Q: The starting design is a nanobody against a Ref family recombination enhancement nuclease from Gammaproteobacteria.

Target: MSRKQKTKTEKQHLADVAELGCIACRMDGFIEFGECQATPHHITTGKGMGEMRSDFETIPLCYEHHQGKTISVHGTPEKFRMTFGKETDLLELTKQDLKELRAQKIGG

Starting binder: EVQLVESGGGLVQPGGSLRLSCTASGMDLSFYATGWYRQAPGNQRELAATIRLSGSTRYADSVKGRFTISRDKNTVYLQMNSLKPEDTAVYYCHLARYEGLFGYEEYWGQGTQVTVSS

Predicted starting complex, target first:
Amino acid sequence: MSRKQKTKTEKQHLADVAELGCIACRMDGFIEFGECQATPHHITTGKGMGEMRSDFETIPLCYEHHQGKTISVHGTPEKFRMTFGKETDLLELTKQDLKELRAQKIGG
Amino acid sequence: EVQLVESGGGLVQPGGSLRLSCTASGMDLSFYATGWYRQAPGNQRELAATIRLSGSTRYADSVKGRFTISRDKNTVYLQMNSLKPEDTAVYYCHLARYEGLFGYEEYWGQGTQVTVSS
């Protein structure tokens, strides 16, 4: 299939990423698990123009850190990078957080 | 390995001012959310003021407009103006850095006593 609906695994991955809460909020200061609602942001680092996005290459961001005017990936990309790091570094943290989230569901 | 040195507490009359300092030897505080918590006798420790990794600040309603948090390379400050008897507490310096989904790397000072009494 050239263009298709998301698989069950892709949908679950995106749901898990959103469940983590905004990674920038968590790095900025204390928040409780789940307190800063987020949506998955598809990272753009290392992708050429027209390259397909992967749902497995997403980081959780709230609206303010996604598109806001103060510090966000789209509104103030250099300030975001200087404050919170590169998208690839945040992706690595997100993957580690997903491991912890999934392990808690299995063990607990 | 990390040592937090607090200073600036003491006895002051109502309406007076104090400036607390907390120095973190060998650290760059721009990598930490930093703040001051306080605990009065018989109460839970509560957040008074924080300056976050981004530089944004947050204050408890009870101190807003009277307290100002700031920081430089290795020191976080709390300027406390218009002090009231209810500000009497032990004030603790606090540093936190995100470590993972269920944890922060945290450091606490030993506390400095602030007493506001006529």

How does it sit?

A: Its CDR2 loop gathers R52, L53 and S54 around target D28. In CDR3, H94 lies against target F30, while Y98 and L101 reach the target helices bearing R26 and D97. Numbering is sequential along each chain. Every structure and effect here is a computed prediction, with nothing measured in a lab.

Q: What happens in the first trial, with the binder replacements S54R and L101H?

A: The pair is predicted to be very harmful, so the start remains the running best. Binder S54 originally hydrogen-bonds to target D28, and binder L101 rests against target L20 and F33. The variant cannot be placed reliably, so contacts offer no explanation, and neither replacement can be singled out.

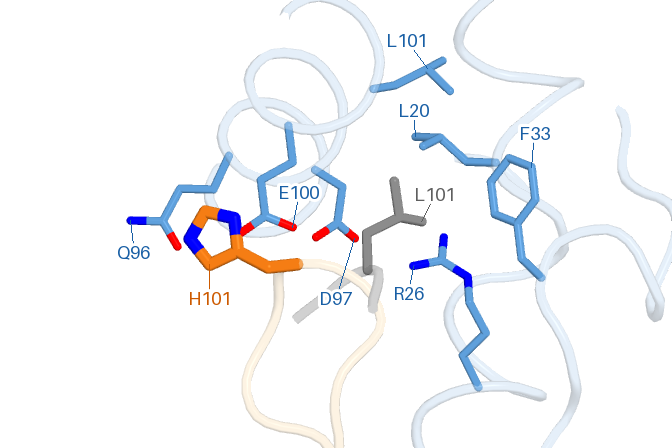
L101H, laid onto the earlier pose near target L20, F33, D97 and E100, with the old side chain gray, the new one orange and target residues blue. Here and below, any dashes link polar atoms that lie close in one sampled model; the text follows the consensus of the predictions, so the two can differ.

Q: What about A96Q in CDR3?

A: It is predicted to be very helpful and joins the running best. Alanine makes no lasting contact, whereas glutamine lies against target F30 and hydrogen-bonds to its backbone. Binder L47 and R58 also gain contacts with F30, and R52 gains a salt bridge to target E35. The longer, polar side chain probably helps seat this target loop.

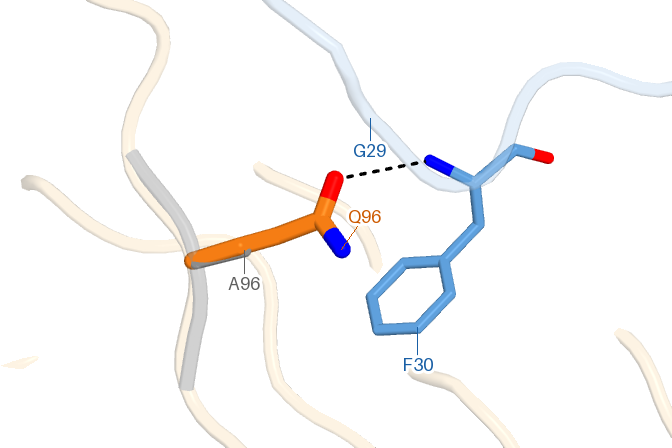
A96Q beside target G29 and F30.

Q: And L101V?

A: This is predicted to be harmless, with no real change, and is not kept. Valine retains target L20 and D97, but loses target E100 and L101. Binder F102 picks up target L101, perhaps compensating.

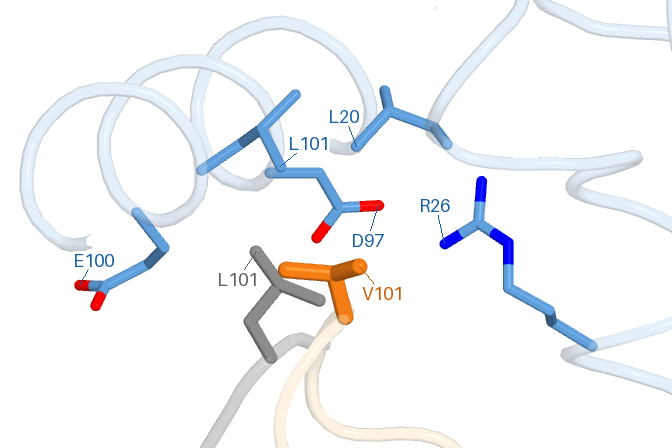
L101V among target L20, D97, E100 and L101.

Q: How do A33N in CDR1 and S56R in CDR2 fare together?

A: They are predicted to be harmful and are dropped. Position 33 trades contact with target F30 for a hydrogen bond to target M27's backbone, while position 56 goes from grazing target D28 to touching F30. Binder Y37 and L47 lose F30, and R52 loses its D28 salt bridge. Either replacement could cause crowding.

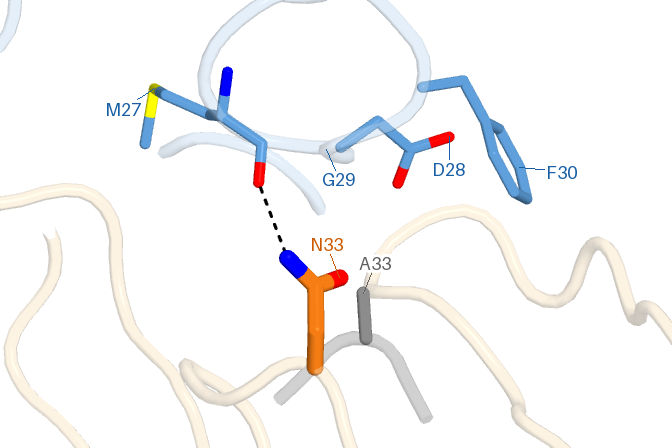
A33N near target M27, D28 and F30.

Q: What does Y98Q do?

A: It is predicted to be harmful, so tyrosine stays. Tyrosine covers target I23, R26, M27 and L93 and hydrogen-bonds to R26 and D97. Glutamine only touches R26, apparently too small to span this patch.

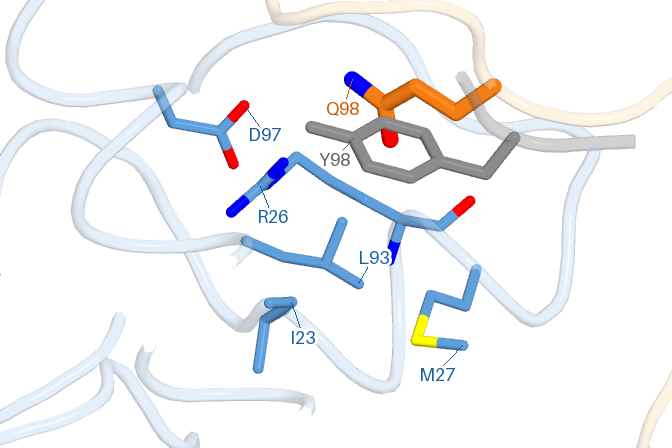
Y98Q facing target I23, R26, M27 and D97.

Q: And Y98R with Y104D, also in CDR3?

A: The combination is predicted to be very harmful and is discarded. Arginine likewise keeps only target R26, whose positive charge may repel it. Aspartate loses binder Y104's hydrogen bond to the R26 backbone. Their separate costs are unknown.

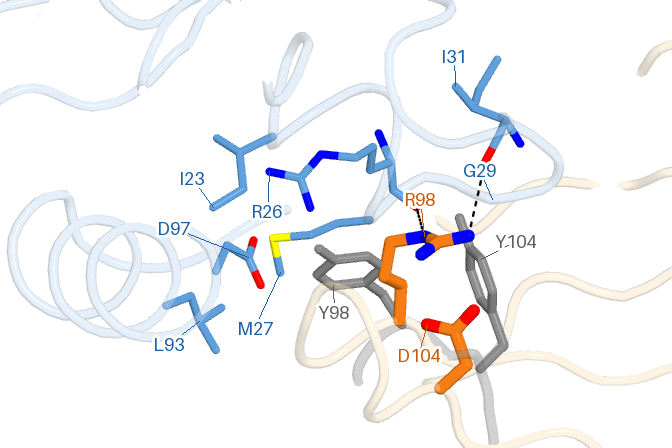
Y98R and Y104D around target R26, M27 and I31.

Q: What comes of A33V?

A: Valine is predicted to be very harmful, so alanine stays. It touches target D28 instead of F30, and binder Y37, L47 and R52 lose the same contacts as in the A33N trial. Position 33 seems to have room for little beyond a methyl group.

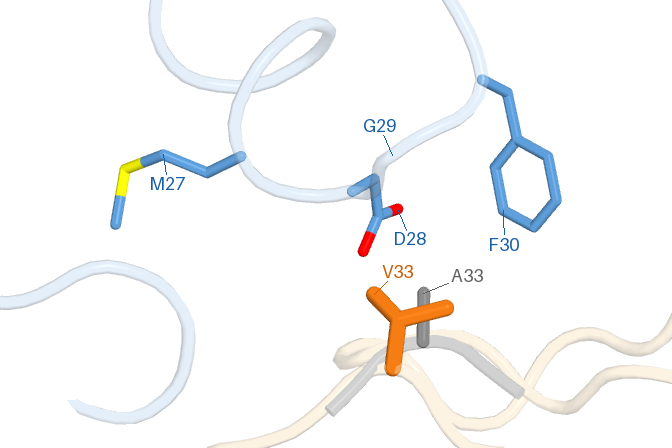
A33V beside target D28 and F30.

Q: How about R58Y in CDR2 with H94Y?

A: Together they are predicted to be harmless but bring no gain, and neither is kept. Position 58 gives up its hydrogen bond to target F30 and salt bridges to target E32 and E35, while position 94 still touches F30. Those arginine contacts may be dispensable, unless Y94 offsets their loss.

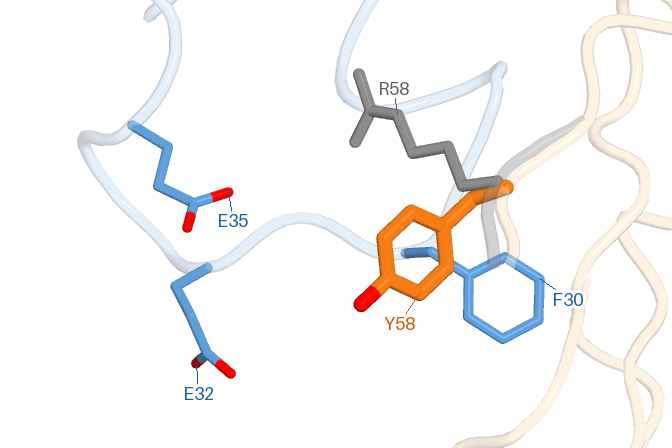
R58Y near target F30, E32 and E35.

Q: What happens with R52W?

A: It is predicted to be very harmful and is rejected. Arginine lies against target F30 and forms salt bridges with target D28 and E35. No reliable placement emerges for the variant, so lost charge and added bulk are only possible causes.

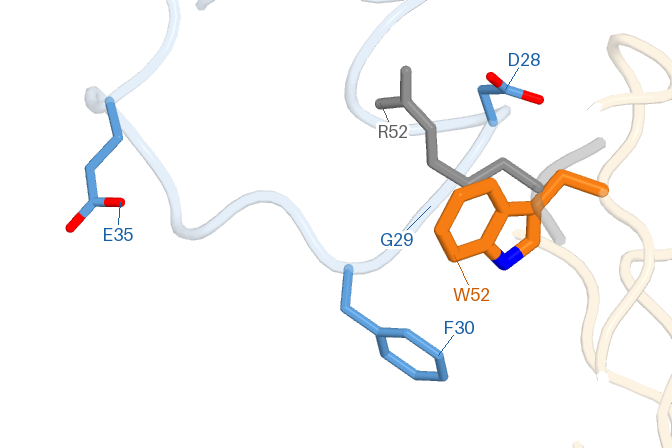
R52W near target D28, F30 and E35.

Q: And Y98A with F102I in CDR3?

A: This pair is predicted to be harmful and is set aside. Alanine merely grazes target R26 and M27, and isoleucine loses phenylalanine's contact with target E100. Binder L101 and Y104 also lose hydrogen bonds, suggesting a looser loop.

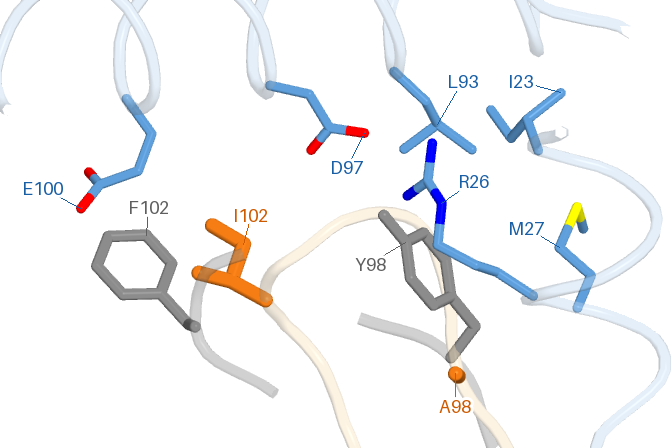
Y98A and F102I near target R26, M27 and E100.

Q: What about R52G?

A: Glycine is predicted to be harmful, so arginine remains. Both salt bridges vanish, and binder L53 loses a backbone hydrogen bond with target D28. A new bond from binder S56 to D28 apparently cannot compensate.

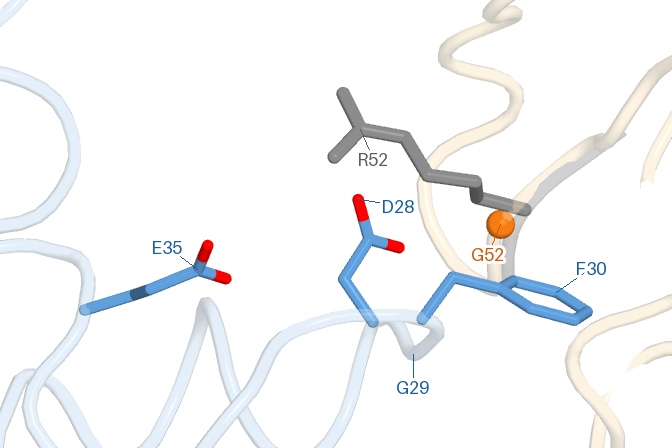
R52G beside target D28, F30 and E35.

Q: How do R58T and L101H fare?

A: They are predicted to be helpful, and both join A96Q in the running best. Threonine exchanges arginine's polar contacts for contact with target F33. Histidine leaves target L20, keeps the backbone bond to target D97 and hydrogen-bonds to target Q96's backbone, while binder F102 takes over L20. This rearrangement may improve the fit, though neither replacement can be credited alone. It also hints that S54R drove the first trial's harm.

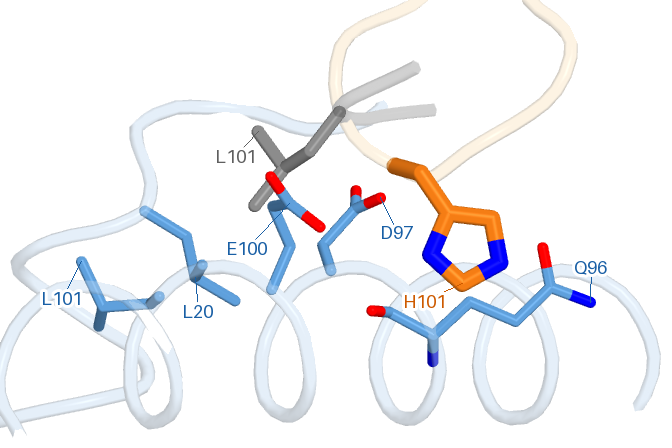
L101H among target L20, Q96 and D97.

Q: What does H101T do from there?

A: It is predicted to be harmless, making little difference, and histidine stays. Threonine still touches target Q96, without the hydrogen bond, keeps the backbone bond to target D97 and adds target E100. Binder R52 loses its D28 salt bridge, so that loss is not always costly.

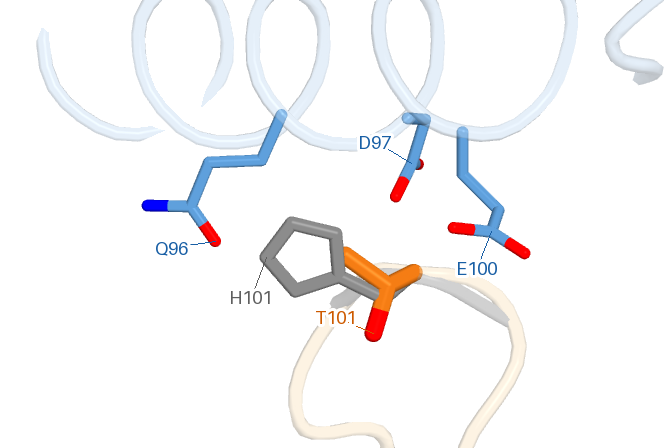
H101T beside target Q96, D97 and E100.

Q: And E99P with H101I, both in CDR3?

A: These are predicted to be harmful and are not kept. Proline loses glutamate's glancing contact with target L93 and Q96. Isoleucine touches more of the target, including L20 and F33, but lacks histidine's hydrogen bonds, and binder F102 loses L20. Lost bonds or a stiffened loop could be responsible.

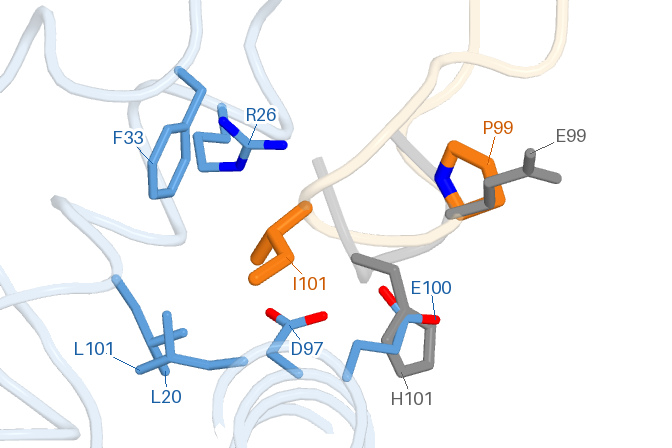
H101I and E99P near target L20, F33 and D97, with the old binder laid onto the new pose.

Q: What about Y98F?

A: Removing the hydroxyl is predicted to be harmful, so tyrosine remains. The ring still covers target I23, R26 and M27, but the hydrogen bonds to target R26 and D97 disappear, which probably explains the cost.

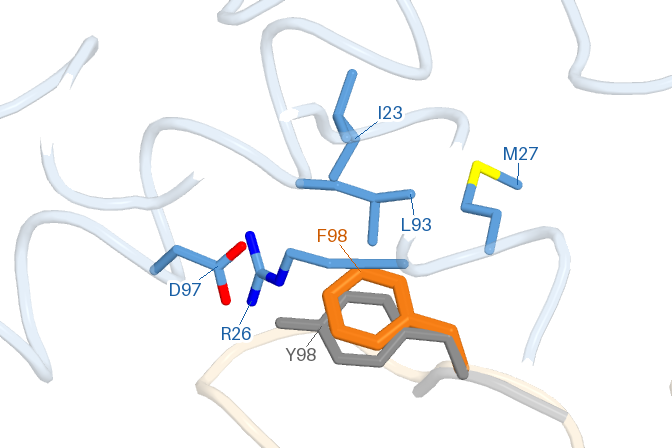
Y98F facing target I23, R26, M27 and D97.

Q: And S54Y?

A: It is predicted to be very harmful, and serine stays. Tyrosine reaches target H65, I71 and F84 but forfeits serine's side-chain hydrogen bond to target D28. Binder Y37 and R52 lose target F30, suggesting that the bulk shifts the binder.

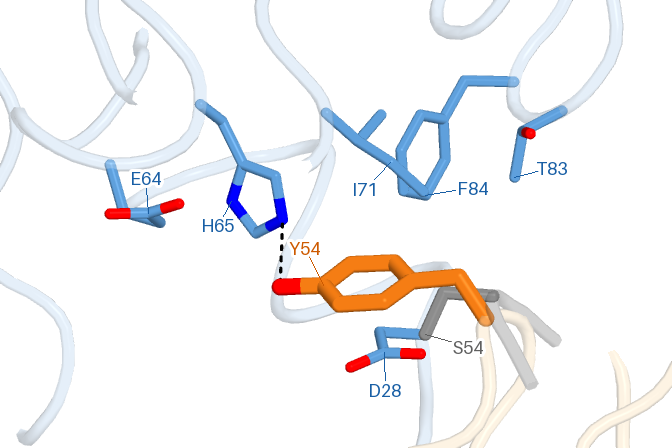
S54Y among target D28, H65, I71 and F84.

Q: Which design is best overall?

A: The one carrying R58T, A96Q and L101H, predicted to be far better than the start, with a confidently modelled interface.

Final binder: EVQLVESGGGLVQPGGSLRLSCTASGMDLSFYATGWYRQAPGNQRELAATIRLSGSTTYADSVKGRFTISRDKNTVYLQMNSLKPEDTAVYYCHLQRYEGHFGYEEYWGQGTQVTVSS

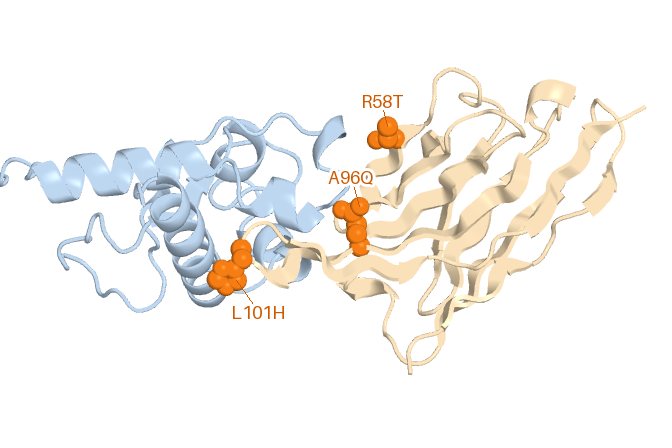
The final complex, target pale blue and binder pale orange, with the changed side chains as orange spheres.

Q: What does this target want from a binder?

A: The predictions favor enclosing target F30 with binder A33, Y37, L47, T50, H94 and Q96, the glutamine also bonding to its backbone. At target D28, they favor a positive arginine at binder position 52 and a small hydrogen-bonding serine at 54. Against the helices, binder Y98 appears to need both ring and hydroxyl. Binder positions 58 and 101 are more tolerant, with threonine and histidine favored together. The predictions argue against enlarging positions 33 or 54 and against replacing R52 or Y98.